User: The target is a bacterial tetratricopeptide TPR_2 repeat protein.

Target sequence: MKGYRGVFSKMGENLLERYVEDLLKELQEKPNDVDLMMKLGVAYVRLKKIEEARNIYKKLKELDPHKAKELLDMIYEL

Starting nanobody, numbered sequentially: EVQLLESGGGLVQPGGSLRLSCAASGFTITSYIMSWVRQAPGKGPEWVSGIIDDAGHRYYADSVKGRFTISRDNSKNTLYLQMNSLRAEDTAVYYCARFPRPRVLEGPDYRGQGTLVTVSS

The predicted pose of the binder on its target:
Amino acid sequence: MKGYRGVFSKMGENLLERYVEDLLKELQEKPNDVDLMMKLGVAYVRLKKIEEARNIYKKLKELDPHKAKELLDMIYEL
Amino acid sequence: EVQLLESGGGLVQPGGSLRLSCAASGFTITSYIMSWVRQAPGKGPEWVSGIIDDAGHRYYADSVKGRFTISRDNSKNTLYLQMNSLRAEDTAVYYCARFPRPRVLEGPDYRGQGTLVTVSS
């Protein structure tokens, strides 16, 4: 049996997908909020959605280069 | 040393309420995805609720939505589950669970020993 870990990996993905939807709605209201962008970028990395994370990086580096570098490092550490 | 200690379970009648607590030590609960998971006798684990990030985004399984509320007290490093309108099918051992940090979300890396909730007439 795959055990406890295998059963819950899908639950974690569903939870993160709901979180991404909420963050996207919040960014519509606050489109330049670097904190929300960083949360969204990290969530995309966790979901293995690397192109979406790179798109966030591109926007983020124009506003906060330090946070953008942190996100870029996460993308390439995989 | 990471520790999670659940408490607050007990015997309650259908329609009743309980509040579960999970005291965490060895890490800061706002830095992790935290969840409640339950396991009924003879069944596999079922995810109940989760809370993400410092703003506290909250999520629920359809089976408990509207009846259960996840919360936390960051000054006490403690997670809570308020359970209202309890039903017999809510009978289970309830676990507090921590999901690992950010590479790939593969499921919880720690859980407590659990607290038994019994809903019976």

Reply: Every structure and outcome here is a computer prediction, with nothing measured in a lab.

User: The first round changes the binder's I to V at position 52 and R to G at 103. What happens?

Reply: Binder I52 rests against target L15 and Y19, while R103 grazes target V45, R46 and L78. The predicted effect is neutral, so the starting design remains the incumbent. V52 keeps both partners, suggesting that a smaller hydrophobic side chain suffices, and G103 stays peripheral.

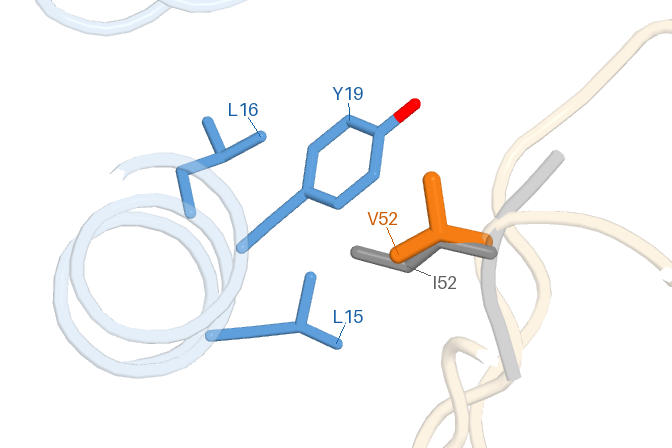
I to V at binder position 52, with the old side chain gray, the new one orange, and target L15, L16 and Y19 blue. Dashes in these pictures mark polar contacts in a single prediction; the description keeps to bonds found in a majority of the models.

User: What about I to E at position 33, D to Q at 54, Y to H at 59 and L to Y at 105?

Reply: Binder I33 touches target L15, D54 pairs with target K39, and L105 meets target G12 and L16. Binder Y59 lies across target L15, R18, Y19 and D22, hydrogen bonding to the last. The result is a large predicted loss. No reliable pose emerges, perhaps because a charge lands beside leucine while a salt bridge disappears.

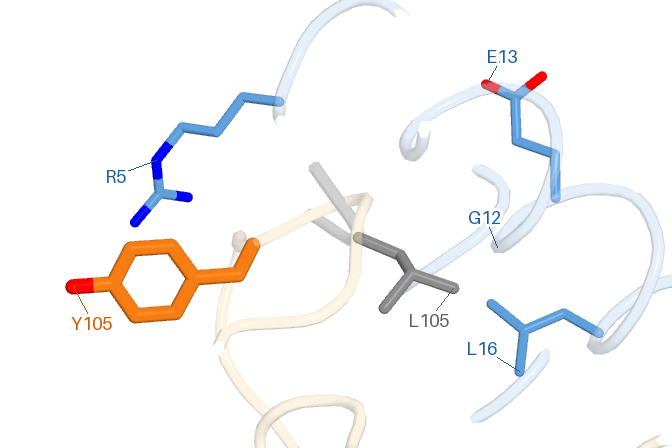
L to Y at position 105, with target R5, G12, E13 and L16.

User: And D to Y at position 53, F to I at 99, P to G at 102 and G to R at 107?

Reply: Binder D53 hydrogen bonds to target Y19 and forms a salt bridge with K39; the others brush target F8, R46 and R5. This set is predicted to be harmful. Its placement is uncertain, but tyrosine cannot supply the aspartate's charge, which may contribute.

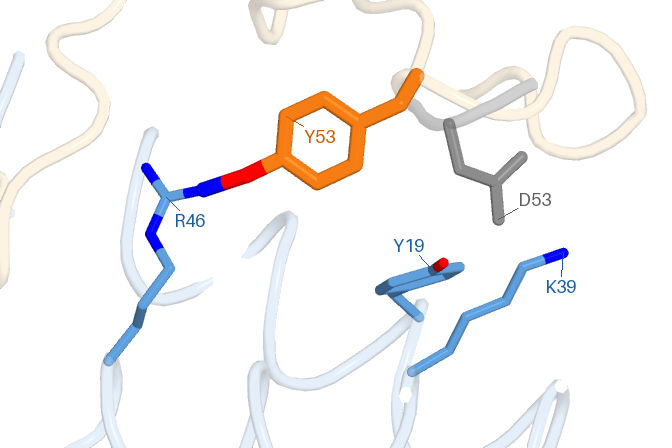
D to Y at position 53, with target Y19, K39 and R46.

User: How about D to L at position 53, Y to Q at 59, R to M at 103 and E to N at 106?

Reply: Binder D53 and Y59 engage the helix bearing target Y19, R103 is peripheral, and E106 pairs with target R5. The predicted effect is strongly negative. The model finds no dependable arrangement, plausibly because two salt bridges and an aromatic surface go together.

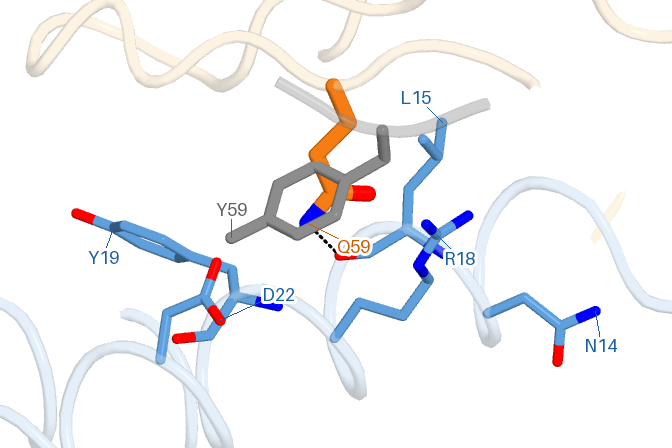
Y to Q at position 59, with target L15, R18, Y19 and D22.

User: Next come D to K at position 54, R to I at 101, P to L at 102 and G to N at 107.

Reply: Binder D54 pairs with target K39; the others skim target R46, R5 and F8. By the model, this variant is much less likely to bind. Its contacts are unresolved, though a lysine facing target K39 could turn attraction into repulsion.

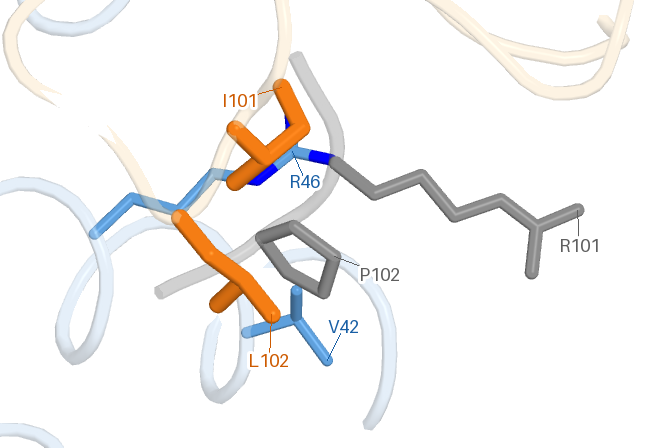
P to L at position 102 and R to I at 101, overlaid on the earlier pose, with target V42 and R46.

User: What of Y to F at position 59, R to P at 103, L to F at 105 and E to D at 106?

Reply: Binder Y59 bonds to target D22, R103 grazes target R46, L105 touches target L16, and E106 pairs with target R5. The combination is computed to be unfavorable. With no trustworthy pose, the missing hydroxyl, shorter acid and stiffer loop are only possible causes.

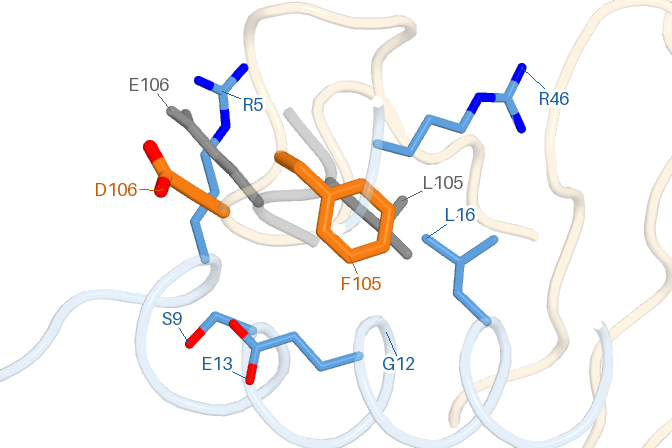
L to F at position 105 and E to D at 106, with target R5, G12, L16 and R46.

User: And I to Y at position 52, E to R at 106, G to D at 107 and P to N at 108?

Reply: Binder I52 meets target L15 and Y19, E106 pairs with target R5, G107 makes glancing contacts, and P108 sits against target Y4 and F8. This is a predicted loss. The binder shifts: Y52 keeps its partners, but R106 and N108 merely graze target R5, and D107 has no stable contact. Losing the salt bridge and proline packing may explain it.

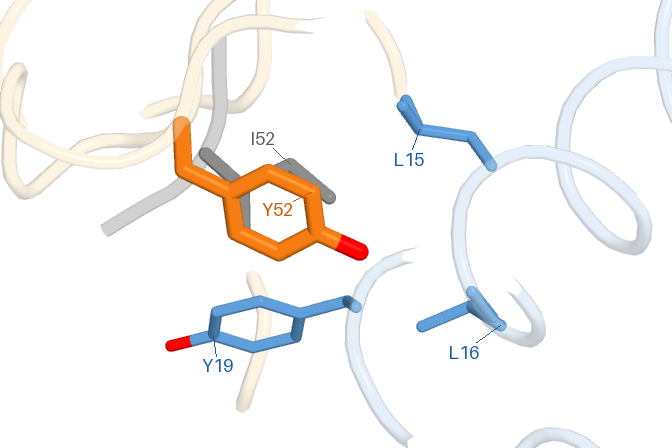
I to Y at position 52, with target L15, L16 and Y19.

User: What about D to W at position 54, V to Q at 104, E to D at 106 and P to V at 108?

Reply: The old residues meet target K39, K48, R5 and the Y4/F8 pair, respectively. The predicted effect is negative. Binder W54 and Q104 find no lasting partner, D106 makes a backbone hydrogen bond with target R5, and V108 touches target G3 and Y4. Two lost salt bridges probably outweigh the new contacts.

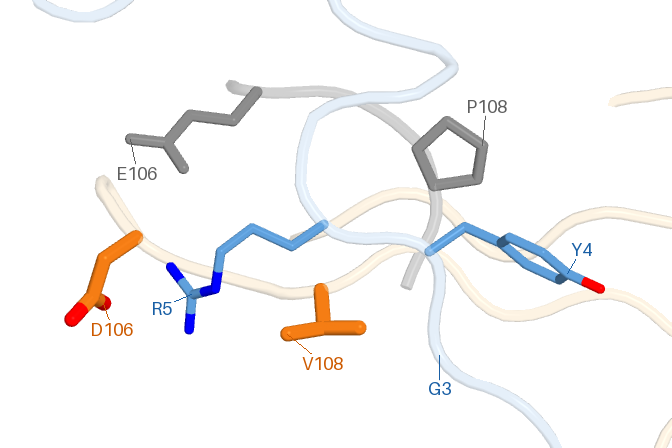
P to V at position 108 and E to D at 106, with target G3, Y4 and R5 and the old binder overlaid on the new pose.

User: Consider H to I at position 57, F to S at 99, R to V at 103 and E to Y at 106.

Reply: Binder H57 touches target Y19 and hydrogen bonds to E26; binder E106 pairs with target R5, and the other two touch lightly. The round is predicted to be very harmful. No clear pose results, possibly because both polar links are removed.

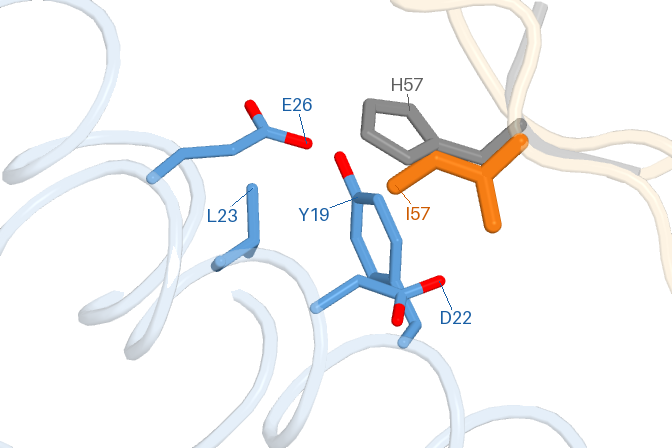
H to I at position 57, overlaid on the earlier pose, with target Y19, D22, L23 and E26.

User: And G to E at position 50, Y to L at 59, L to G at 105 and E to R at 106?

Reply: Binder G50 grazes target L15, which Y59 covers; the other two meet target L16 and R5. The predicted loss is large. The pose is uncertain, but glutamate may crowd target L15 while arginine repels target R5.

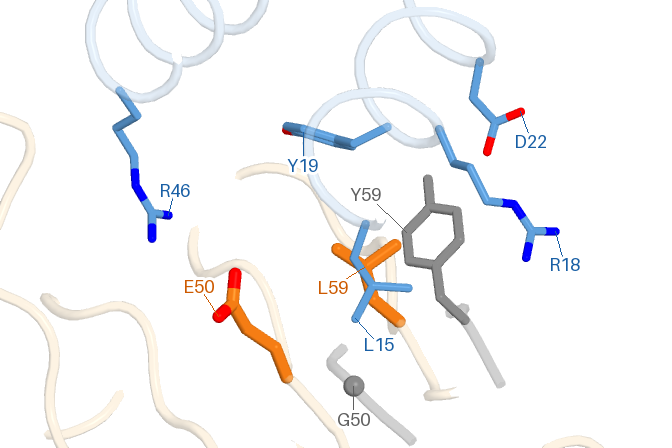
Y to L at position 59 and G to E at 50, with target L15, R18, Y19 and D22.

User: How about G to Y at position 50, D to L at 54, Y to L at 59 and F to S at 99?

Reply: Binder G50 and F99 brush target L15 and F8, while D54 and Y59 bond to target K39 and D22. This is computed to be highly unfavorable. The model cannot place it reliably; losing both bonds and adding bulk at a glycine could each matter.

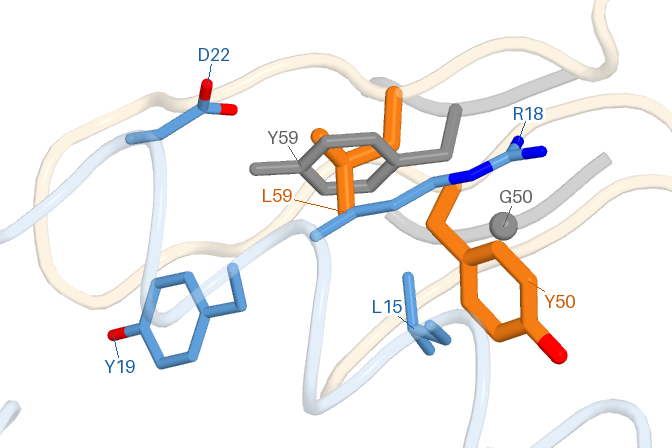
Y to L at position 59 and G to Y at 50, with target L15, R18, Y19 and D22.

User: What of R to K at position 58, R to F at 101, P to A at 102 and P to D at 108?

Reply: Binder R58 has no stable partner, R101 and P102 skim target R46, and P108 rests on target Y4 and F8. This is a predicted gain, and all four replacements enter the incumbent. In a shifted pose, F101 nestles against target L16, Y19, V42 and A43. Binder A102 and D108 touch lightly, and K58 stays free. Trading a positive charge near target R46 for hydrophobic packing may help, though no replacement is isolated.

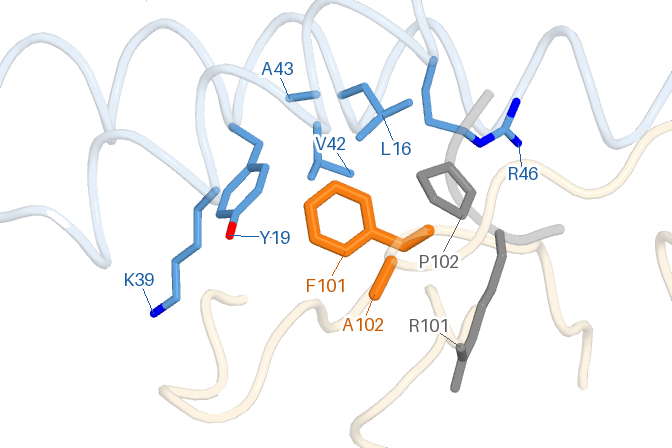
R to F at position 101 and P to A at 102, with target L16, Y19, V42, A43 and R46 and the old binder overlaid on the new pose.

User: Next are D to K at position 53, Y to N at 59, D to L at 108 and Y to F at 110.

Reply: Binder D53 bonds to target Y19 and K39, Y59 bonds to target D22, and the other two lie by the target's N-terminus. The model makes binding far less likely. The pose moves: K53 pairs with target E26, N59 reaches target M11 and L15, and L108 and F110 contribute little contact. The reversed charge may pull the binder out of register, as framework packing on target F8, M11 and L15 is reduced.

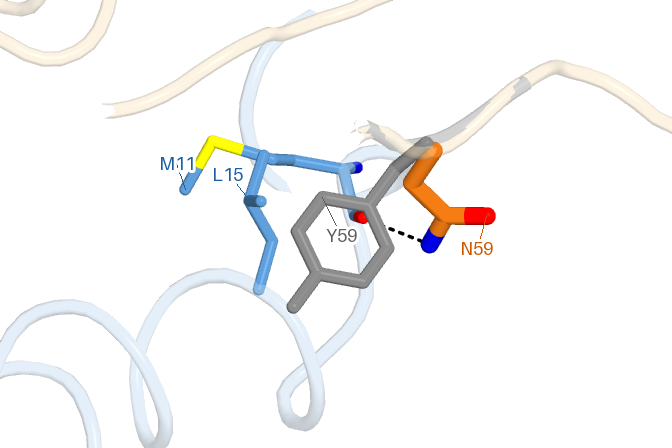
Y to N at position 59, with target M11 and L15 and the old binder overlaid on the new pose.

User: And T to L at position 28, P to S at 100, V to I at 104 and L to G at 105?

Reply: Binder T28 and L105 have no stable contacts in the incumbent, P100's backbone bonds to target R46, and V104 grazes target V45 and R46. The predicted effect is positive, making this the incumbent. I104 lies against target E13, L16 and L47, with backbone bonds to target R46 and K48. Binder S100 retains its bond, L28 stays free, and G105 skims target S9 and K10. The loop may seat better overall, even though F101 gives up its packing on target L16, Y19 and V42.

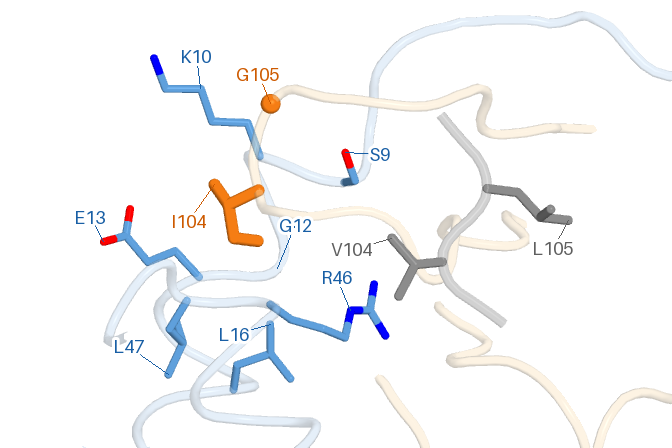
V to I at position 104 and L to G at 105, with target E13, L16, R46 and L47 and the old binder overlaid on the new pose.

User: What about Y to Q at position 59 and D to R at 108?

Reply: Binder Y59 still spans target L15, R18, Y19 and D22, and D108 now forms a salt bridge with target R5. A large predicted loss follows. Q59 reaches only target L15 and R18, while R108 touches target G3 and Y4 but sits near the positive R5. Reduced coverage and repulsion are both plausible causes.

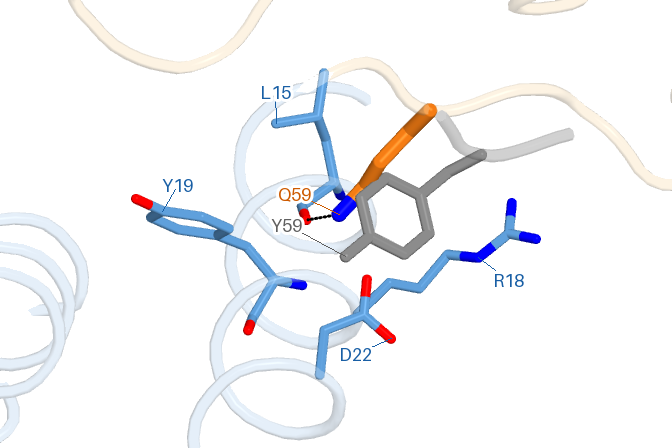
Y to Q at position 59, with target L15, R18, Y19 and D22.

User: And A to W at position 97 with Y to N at 110?

Reply: Binder A97 touches target F8, and Y110 has no lasting partner. The pair is computed to be strongly unfavorable. W97 reaches target Y4 and F8 and N110 stays free, but the binder shifts and R103 loses its packing on target V45 and R46. The bulky ring may displace it.

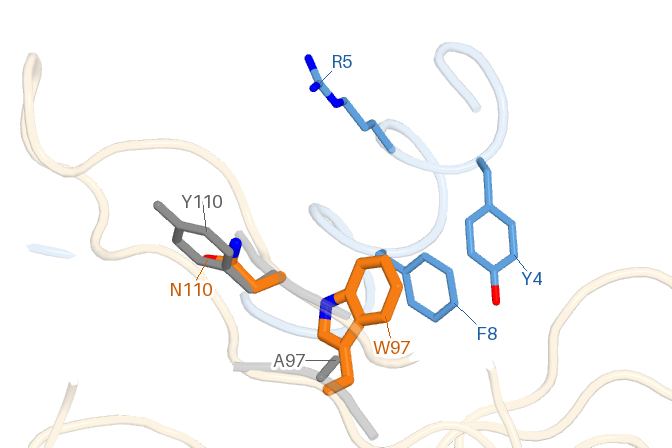
Y to N at position 110 and A to W at 97, with target Y4, R5 and F8.

User: How about I to L at position 29 and A to D at 55?

Reply: Neither old residue holds a target contact. The pair is predicted to be helpful and joins the incumbent. Binder L29 remains free, while D55 adds a salt bridge to target K39 alongside binder D53 and D54. That attraction is the likelier reason, although an indirect effect of L29 is possible.

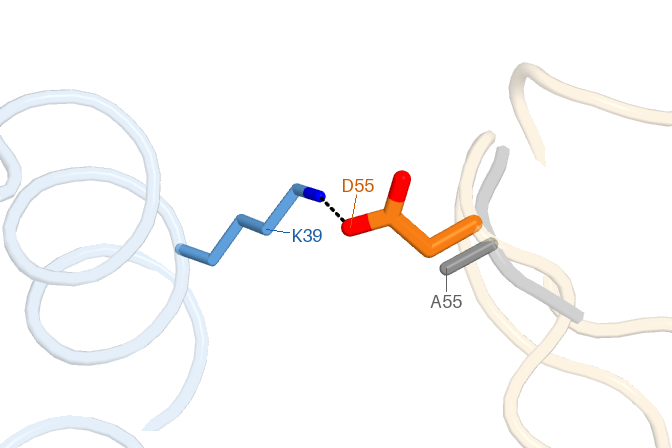
A to D at position 55, with target K39.

User: What of I to Y at position 33, D to L at 53, H to R at 57 and D to V at 109?

Reply: Binder I33 touches target L16 and R46, D53 bonds to target Y19 and K39, and H57 bonds to target E26. Binder D109 hydrogen bonds to the backbone of target Y4, V7 and F8. The predicted effect is sharply negative. Y33 adds target L15 and R57 pairs with target D22 and E26, but also approaches the positive K39. Binder L53 has no stable partner, and V109 only rests against target F8 and S9. A disrupted acidic cluster and lost backbone bonds probably outweigh the additions.

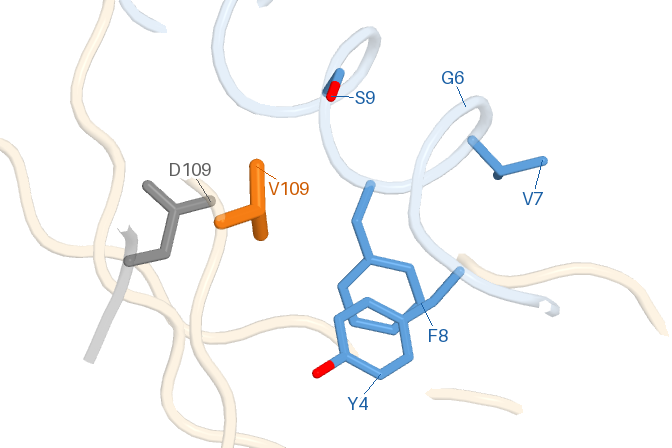
D to V at position 109, with target Y4, G6, V7, F8 and S9.

User: Which design comes out best?

Reply: The incumbent carrying the replacements from rounds 12, 14 and 17 is, by the model, far more likely to bind than the start, and its interface is confidently predicted.

Its sequence: EVQLLESGGGLVQPGGSLRLSCAASGFLLTSYIMSWVRQAPGKGPEWVSGIIDDDGHKYYADSVKGRFTISRDNSKNTLYLQMNSLRAEDTAVYYCARFSFARIGEGDDYRGQGTLVTVSS

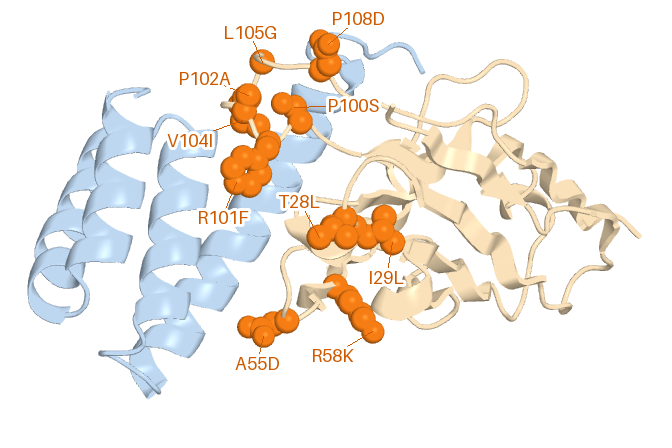
The whole final complex, with the target pale blue, the binder pale orange and side chains that differ from the start as orange spheres.

User: What does this target want from a binder?

Reply: Replacements always come in groups, so preferences at single positions are inferences. In CDR2, the predictions favor aspartates at 53, 54 and 55 around target K39, histidine at 57 toward target E26, and tyrosine at 59, whose ring covers the helix while its hydroxyl can bond to target D22. Isoleucine or valine suits position 52.

In CDR3, they favor isoleucine at 104 against target L16 and L47, an acid at 108 facing target R5, and aspartate at 109 for backbone hydrogen bonds. Binder V37, W47, A97 and F99 supply a hydrophobic surface for target F8, M11 and L15.

The predictions disfavor sets that remove the acids near target K39, put positive charge beside target K39 or R5, replace binder Y59, or add bulk at binder positions 50 and 97.